# Minibinder variants against L-rhamnose mutarotase

The target was L-rhamnose mutarotase from Bacillota.

Target sequence: MNKSNKYAWTWRIKEEYLDEYVRMHENPWPEVLEEHKKAGIRNYSIFQNGNQFFYCFECDDVKAAFDYLSKSEICQKWNSITSKMVEGSFDLSDENTIRPLKEIFYLE

Starting binder sequence: NEEELREKRKELARKVNELREEVEKESGLGGLEKESWLEAGYSDEERKKAAKELYDLFVELYKDDEDYSFQKILFMIIINYYPPDDQ

Folding the sequences together gives this model.
Amino acid sequence: MNKSNKYAWTWRIKEEYLDEYVRMHENPWPEVLEEHKKAGIRNYSIFQNGNQFFYCFECDDVKAAFDYLSKSEICQKWNSITSKMVEGSFDLSDENTIRPLKEIFYLE
Amino acid sequence: NEEELREKRKELARKVNELREEVEKESGLGGLEKESWLEAGYSDEERKKAAKELYDLFVELYKDDEDYSFQKILFMIIINYYPPDDQ
């Protein structure tokens, strides 16, 4: 039922950017918020434990959502600032880098 | 075999990371965003070509994984490359 429309992942934020990263997400640019809503993203939460961050959102068509966001100039600018804050390399084969999270329980 | 596949995946990750570092160094901006590439002195065509090569390698190395669909979305976000969907 829910497994195809909920997406979660985790990555770490460089310690020198930790405070800035948190402040940016506590006071996000309004247009970035609107673009995510237009893309069909809803119930988007970010959780922090030290410099490890956990992301979860709901979306009926995630491929279309990110195709839309990739063409958004304001989201591109936001990402160009935040992406340098992400620690490490992209390696899905390494547990200690960026990692998709599997949903193992859901209660409506 | 599994060890060969794992080493090739690590090599892909190294390639992505090296490119990120180069673009960030040359641009002063973060990630593999279009603006970062352009500021680093690359054309959009050069960006797309480089990203397509990484994407094709990702597909080859990950297409049989149980989580492939979501892994692909994450990879496309990281390399900022979204190929035409109809393929």

All complexes of target and binder were modeled, and the binding outcomes drawn from them are predictions rather than measurements.

## Round 1: I78M

In the starting design, the first parent, Ile78 in helix 4 lay against the target's Phe90 and Ile98. Methionine there was predicted to leave binding about the same and was not kept. It touched the target's Val86 and Ile98, while binder Arg20 gained a hydrogen bond to the Val86 backbone. One hydrophobic contact had apparently been traded for a comparable one.

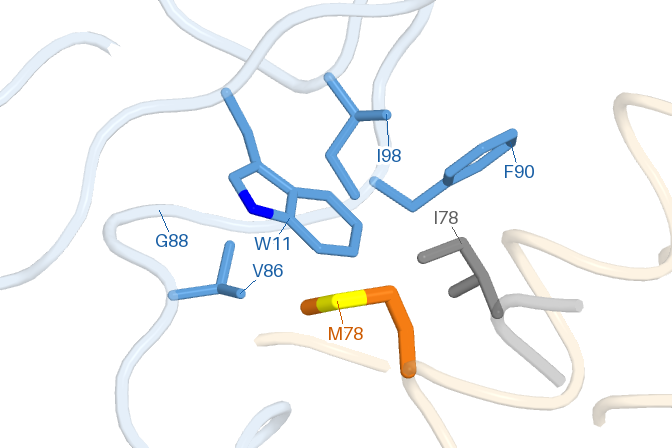
I78M, with the old side chain in gray, the new one in orange, and target residues including Val86, Phe90 and Ile98 in blue. Only one of the repeated predictions is pictured each time, with dashes for its possible hydrogen bonds; some don't hold up in repeat predictions, and the text doesn't count them.

## Round 2: R9T/D85W

Arg9 in binder helix 1 touched the target's Ser93, and the binder loop residue Asp85 touched the target's Lys63. Replacing them with threonine and tryptophan was predicted to diminish binding greatly, so the parent stayed. The variant could not be placed reliably on the target, leaving no contacts to explain the loss or separate the changes.

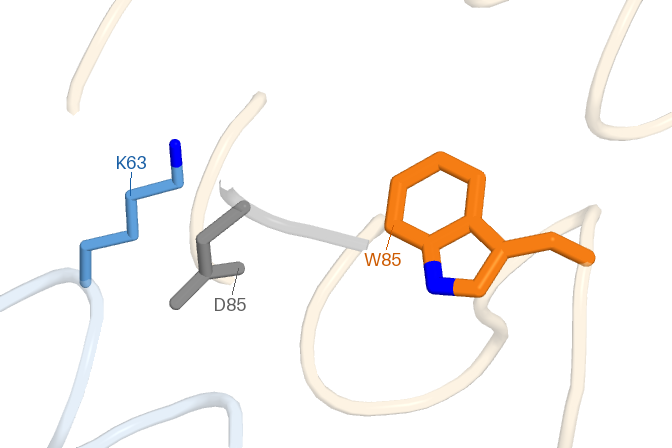
D85W near target Lys63, with the variant overlaid on the parent's pose.

## Round 3: G30S/I78Y

The backbone of Gly30, in a binder loop, hydrogen-bonded to the target's Ser80 and Ser83, while binder Ile78 met target Phe90 and Ile98. Serine and tyrosine at these positions were predicted to boost binding, and the variant became the parent.

The pose shifted. Ser30 hydrogen-bonded to the target's Lys14 and Lys84 backbone and rested against its Tyr17. Tyr78 covered target Val86, Ser89, Phe90 and Ile98 and hydrogen-bonded to the Gly88 backbone. Binder Glu24 formed a salt bridge with target Lys14, and binder Arg20 reached the Val86 backbone, although the binder's Gly31 and Glu33 lost contacts. The new polar network probably outweighed those losses, but neither change could be credited alone.

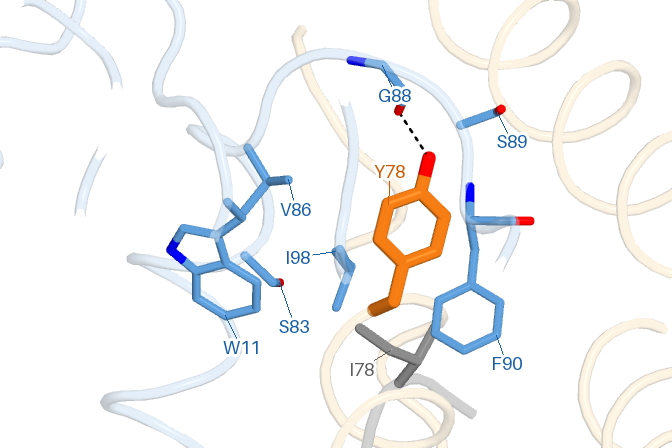
I78Y among target residues including Val86, Gly88, Ser89, Phe90 and Ile98.

## Round 4: E33W/D85G

Two binder loop residues changed: Glu33, which grazed the target's Ser80, Ile81 and Lys84, and Asp85, which grazed its Lys71. The pair was predicted to diminish binding and was dropped. Trp33 leaned on target Ser80, Gly85 made no lasting contact, and binder Gln71 lost target Leu92. A bulky ring may have suited this largely polar patch poorly, or glycine may have loosened the binder's tail.

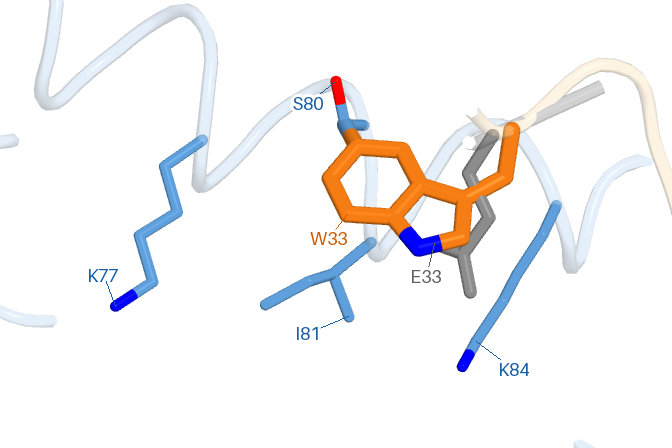
E33W beside target Lys77, Ser80, Ile81 and Lys84.

## Round 5: I73Y/L74Y

In binder helix 4, Ile73 touched the target's Phe66, and Leu74 touched the target's Trp9, Ile98 and Pro100. Making both tyrosine was predicted to boost binding, and both changes were carried forward.

Tyr73 spanned target Phe66, Leu69 and Ser70 and hydrogen-bonded to target Asn79. Tyr74 sat among target Trp9, Trp11, Phe66 and Ile98, and binder Asp67 picked up target Pro100. The larger rings plausibly filled this aromatic surface more completely, with a hydroxyl available for its polar rim.

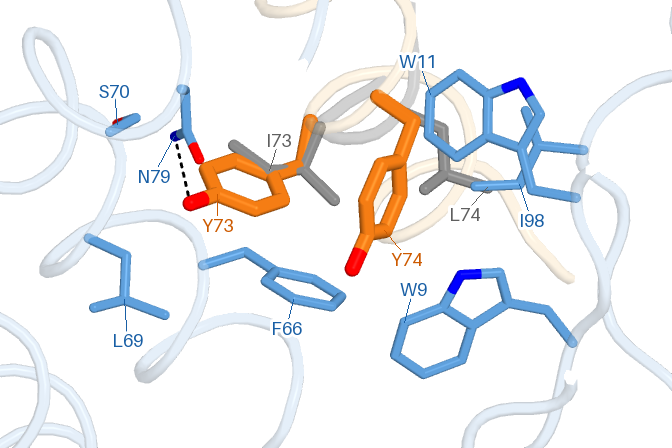
I73Y and L74Y with target Trp9, Trp11, Phe66, Leu69, Ser70, Asn79 and Ile98.

## Round 6: Q71A/Y78F

On the same helix, Gln71 contacted target Leu92, while Tyr78 lay against target Val86 and Phe90 and hydrogen-bonded to the Gly88 backbone. Predicted binding held steady with alanine and phenylalanine, and the parent was retained. Ala71 still reached Leu92. Phe78 lacked the hydrogen bond but met target Val86, Ser89 and Phe90, and binder Phe58 also reached Phe90. This suggested that the ring mattered more than its hydroxyl.

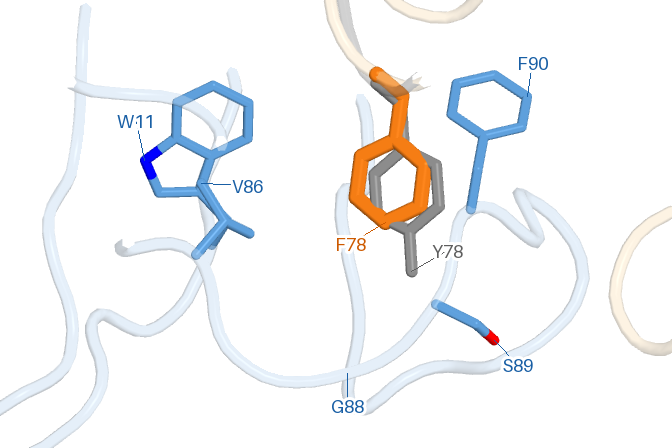
Y78F with target Trp11, Val86, Gly88, Ser89 and Phe90.

## Round 7: R20A/F70I

Arg20 in binder helix 1 hydrogen-bonded to the target's Val86 backbone, close to the like charge of target Lys14. Phe70 in helix 4 contacted target Trp9, Phe66 and Pro100. Together, alanine and isoleucine were predicted to diminish binding, and neither was kept.

Ala20 made no stable contact, and Ile70 retained only Phe66. The salt bridge from binder Glu24 to Lys14 disappeared, as did the hydrogen bond from binder Tyr78 to target Gly88. New contacts around target Phe90 apparently did not make up for these losses.

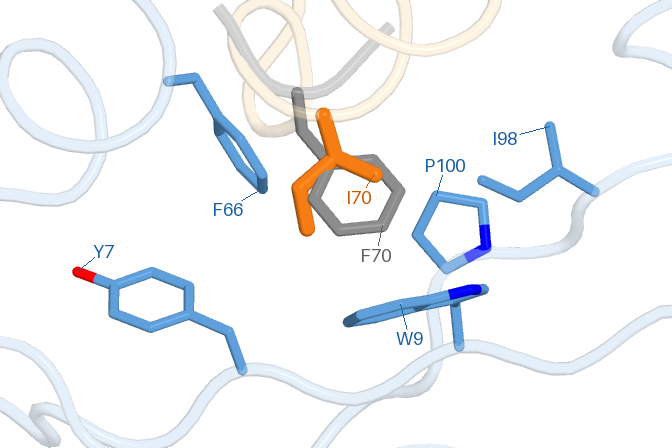
F70I with target Tyr7, Trp9, Phe66, Ile98 and Pro100.

## Round 8: F70T

Binder Phe70, resting on the target's Trp9, Phe66 and Pro100, was changed alone to threonine. Binding was predicted to be essentially unaffected, and the parent stayed. Thr70 touched only Phe66, while binder Phe58 gained target Phe90. The ring at position 70 therefore seemed dispensable despite its broad contact.

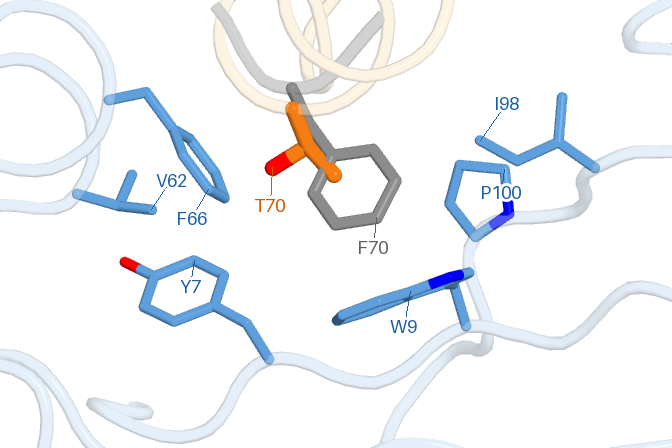
F70T near target residues including Trp9, Phe66 and Pro100.

## Round 9: F70I/D85E

Isoleucine replaced the same Phe70, and glutamate replaced binder Asp85, which only brushed target Lys71. The combination was predicted to neither boost nor diminish binding and was set aside. Ile70 met the target's Trp9, Phe57 and Phe66, and Glu85 had no consistent partner. Tolerance of isoleucine here pointed to R20A as the likelier cause of the loss in round 7.

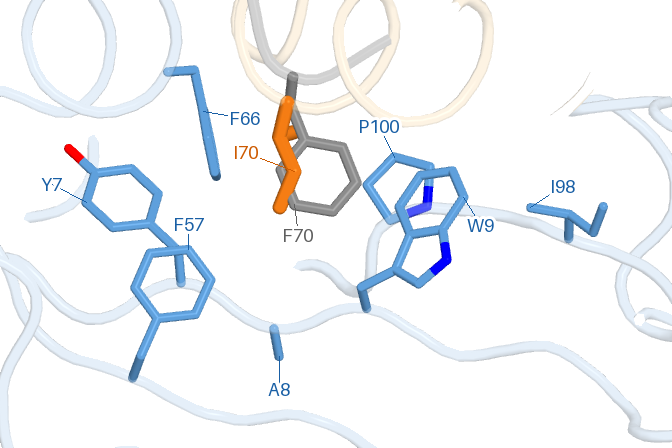
F70I among target residues including Trp9, Phe57 and Phe66.

## Round 10: R20A/Y62F

Binder Arg20 hydrogen-bonded to the target's Val86 backbone, and Tyr62 in binder helix 3 lay against target Leu92. Changing them to alanine and phenylalanine was predicted to diminish binding sharply, and the variant was discarded. No dependable pose emerged for inspection. The result fitted a need for Arg20, but Y62F was not tested alone and may have contributed.

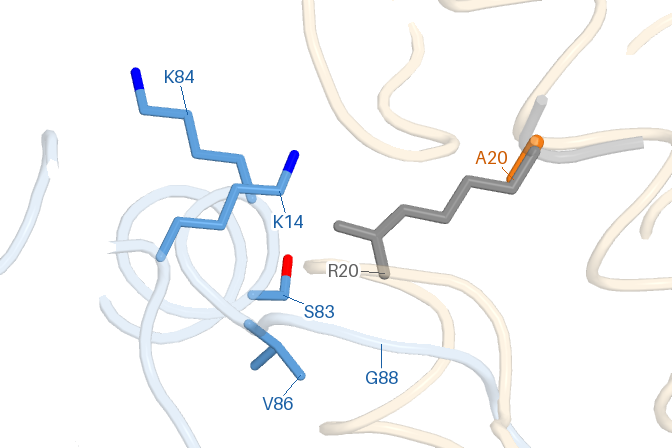
R20A overlaid on the parent's pose, with target Lys14, Ser83, Lys84, Val86 and Gly88.

## Round 11: Y78S/Y82H

Binder Tyr78 engaged the target's Val86, Gly88 and Phe90, and Tyr82, in the loop after helix 4, rested on the target's Ser70 and Gln76. With serine and histidine in their places, predicted binding diminished, so both tyrosines stayed. Ser78 kept only Phe90, His82 kept only Gln76, and binder Arg20 lost its bond to Val86. The smaller side chains probably covered too little surface, though their effects could not be separated.

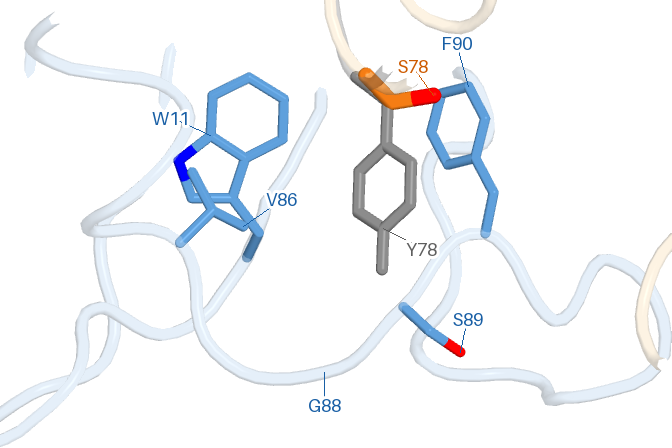
Y78S with target Trp11, Val86, Gly88, Ser89 and Phe90.

## Round 12: Y74G

Glycine replaced binder Tyr74, which sat among the target's Trp9, Trp11, Phe66 and Ile98. Predicted binding was about level with that of the parent, which was retained. Gly74 only skimmed Ile98, and binder Met76 gained target Ser70. The contacts did not explain why losing a whole ring cost so little. The result hinted that Tyr73 had mattered more in round 5.

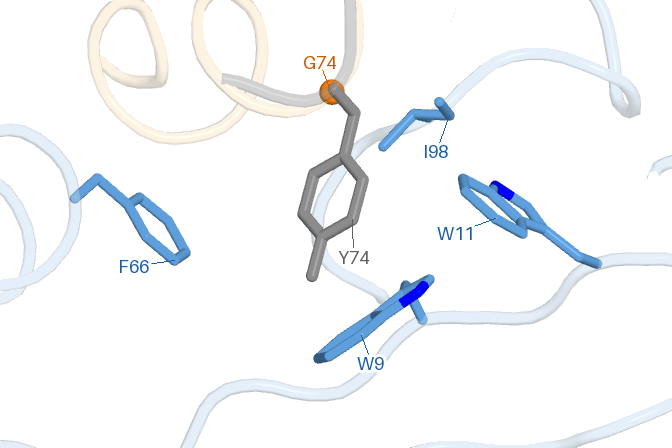
Y74G with target Trp9, Trp11, Phe66 and Ile98.

## Round 13: D85E

Asp85 in the binder's tail, in marginal contact with target Lys71, was lengthened to glutamate. No appreciable difference in binding was predicted, and the change was not adopted. Glu85 held no persistent contact, as in round 9, so keeping the charge at this peripheral site probably disturbed little.

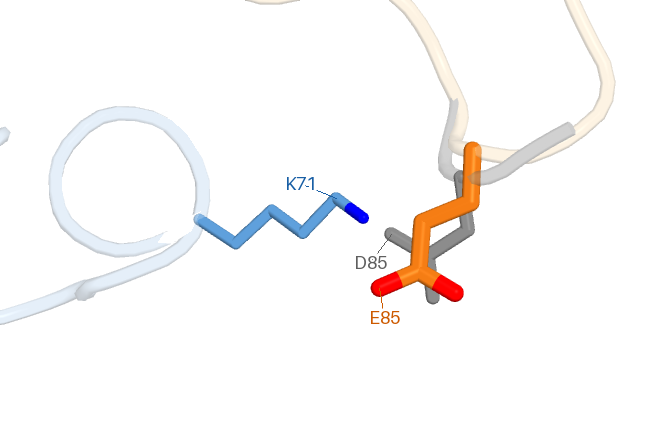
D85E near target Lys71.

## Round 14: F75V/Y82S

Phe75 in binder helix 4 contacted target Phe90, and binder Tyr82 contacted target Ser70 and Gln76. Shrinking them to valine and serine was predicted to diminish binding, leaving the parent in place. Val75 still touched Phe90, but Ser82 hardly reached its partners, and binder Tyr78 lost its bond to target Gly88. Both variants lacking Tyr82 had fared worse, suggesting that its large ring was useful, although each carried a second change.

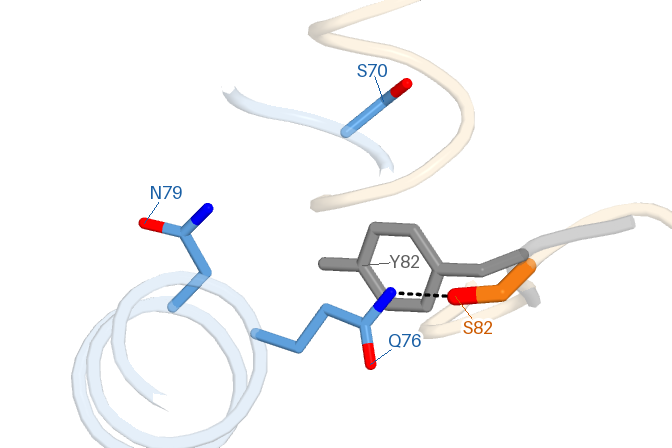
Y82S with target Ser70, Gln76 and Asn79.

## Round 15: E33D

The binder loop residue Glu33, which just brushed the target's Ser80 and Lys84, was shortened to aspartate. This single change was predicted to boost binding and entered the parent. Asp33 settled against Lys84 and formed a salt bridge with it. Since the charge was the same, the benefit probably came from geometry, with the shorter, less flexible side chain holding its carboxylate where the lysine could meet it.

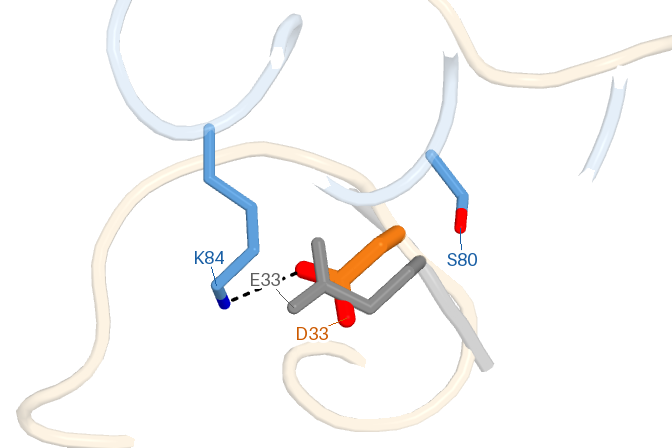
E33D beside target Ser80 and Lys84.

## Round 16: N80G

Binder Asn80, in the loop after helix 4, lightly touched the target's Ser80 and Ser83. Glycine was predicted to diminish binding and was rejected. Gly80 made no stable contact, and the binder's Arg20, Glu24 and Ser30 lost their respective links to target Val86, Lys14 and Tyr17. Added backbone flexibility may have unsettled the way the binder sat on that patch.

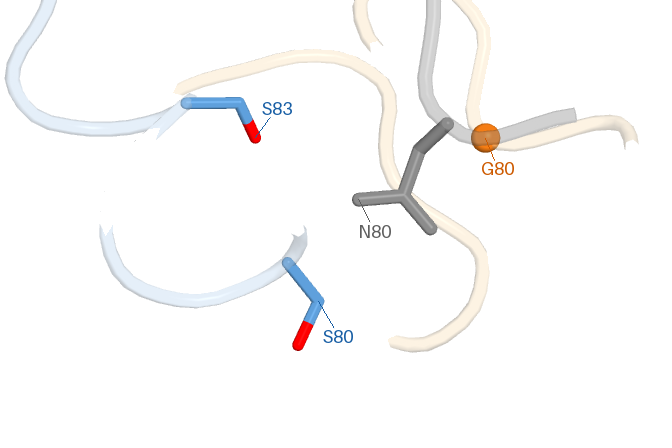
N80G near target Ser80 and Ser83.

## Round 17: R20M

In this parent, Arg20 hydrogen-bonded to the backbones of target Lys84 and Val86 while lying near target Lys14. Substituting methionine was predicted to diminish binding, so arginine stayed. Met20 found no steady partner, and the binder's Glu24, Ser30 and Tyr74 lost target Lys14, Tyr17 and Phe66, respectively. Removing the like charge apparently did not compensate for losing hydrogen bonds that a methionine side chain cannot donate.

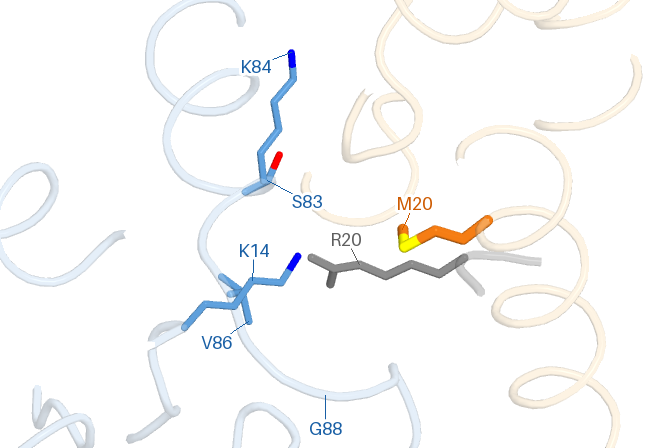
R20M with target Lys14, Ser83, Lys84, Val86 and Gly88.

## Round 18: R20Q

The same Arg20, bonded to the target backbone at Lys84 and Val86, became glutamine. Predicted binding again diminished, and the change was dropped. Gln20 made no lasting contact, the binder's Glu24 and Ser30 lost the same partners, and binder Tyr78 left target Val86. Glutamine can donate hydrogen bonds, so the site probably needed arginine's reach or its guanidinium group.

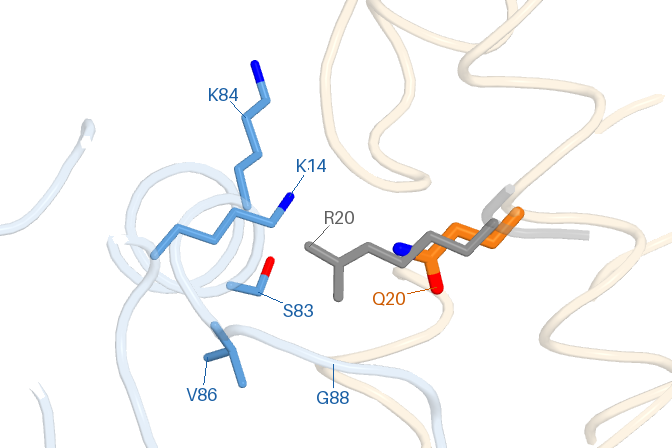
R20Q with target Lys14, Ser83, Lys84, Val86 and Gly88.

## Round 19: R9M

Arg9 in binder helix 1, which no longer had a consistent target contact, was changed to methionine. The variant was predicted to diminish binding and was not kept. Met9 had no steady partner either, so the contacts did not explain the loss. An effect on long-range electrostatics or on the binder's own fold was possible.

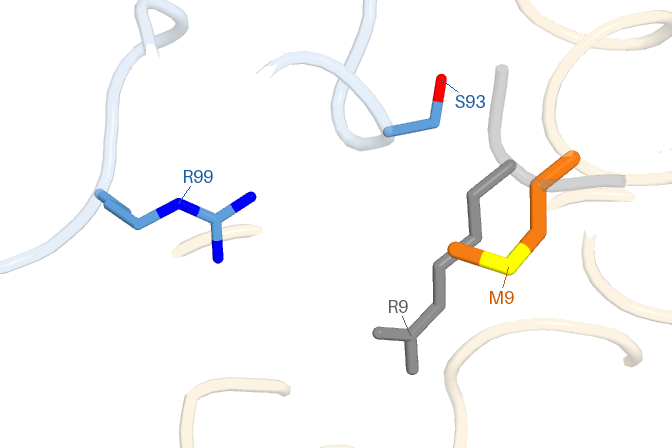
R9M near target Ser93 and Arg99.

## The design with G30S/E33D/I73Y/L74Y/I78Y

The best design overall was the round 15 variant. Its accumulated changes were predicted to boost binding greatly over the start, and its interface was modeled with confidence.

Final binder sequence: NEEELREKRKELARKVNELREEVEKESGLSGLDKESWLEAGYSDEERKKAAKELYDLFVELYKDDEDYSFQKYYFMIYINYYPPDDQ

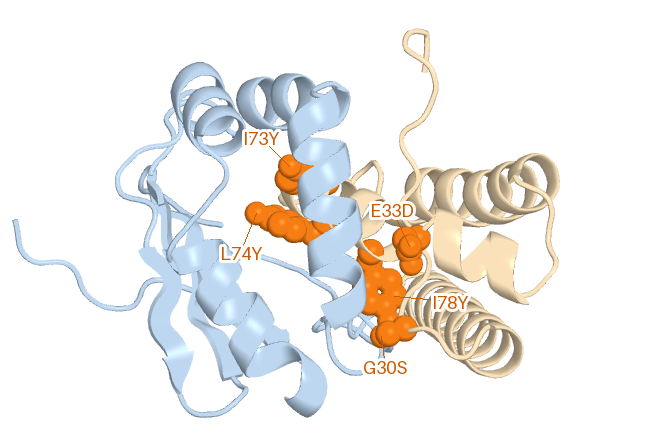
The final complex, with the target in pale blue, the binder in pale orange, and side chains that differ from the start as orange spheres.

## What this target wants from a binder

The predictions favored large aromatic side chains along and just after binder helix 4. Tyr73 covered the target's Phe66, Leu69 and Ser70 and hydrogen-bonded to its Asn79. Binder position 78 appeared to need a ring against target Val86 and Phe90, with either tyrosine or phenylalanine serving, and binder Tyr82 covered target Ser70 and Gln76. These preferences all rested on paired changes. Binder positions 70 and 74 made broad contacts around target Trp9, yet each tolerated a much smaller residue, so extent of contact was a poor guide to importance.

The predictions also favored a polar network around the target's Lys14 and Lys84. On the binder, this meant arginine at 20 to reach the target backbone, glutamate at 24 and serine at 30 to engage Lys14, and aspartate rather than glutamate at 33 to pair with Lys84.

On the same computed evidence, the binder changes to avoid were replacing Arg20, putting glycine at 80 or methionine at 9, and shrinking Tyr82 together with Phe75 or Tyr78. Tryptophan at 33 or 85 and glycine at 85 appeared only in pairs predicted to diminish binding, so they also warranted caution.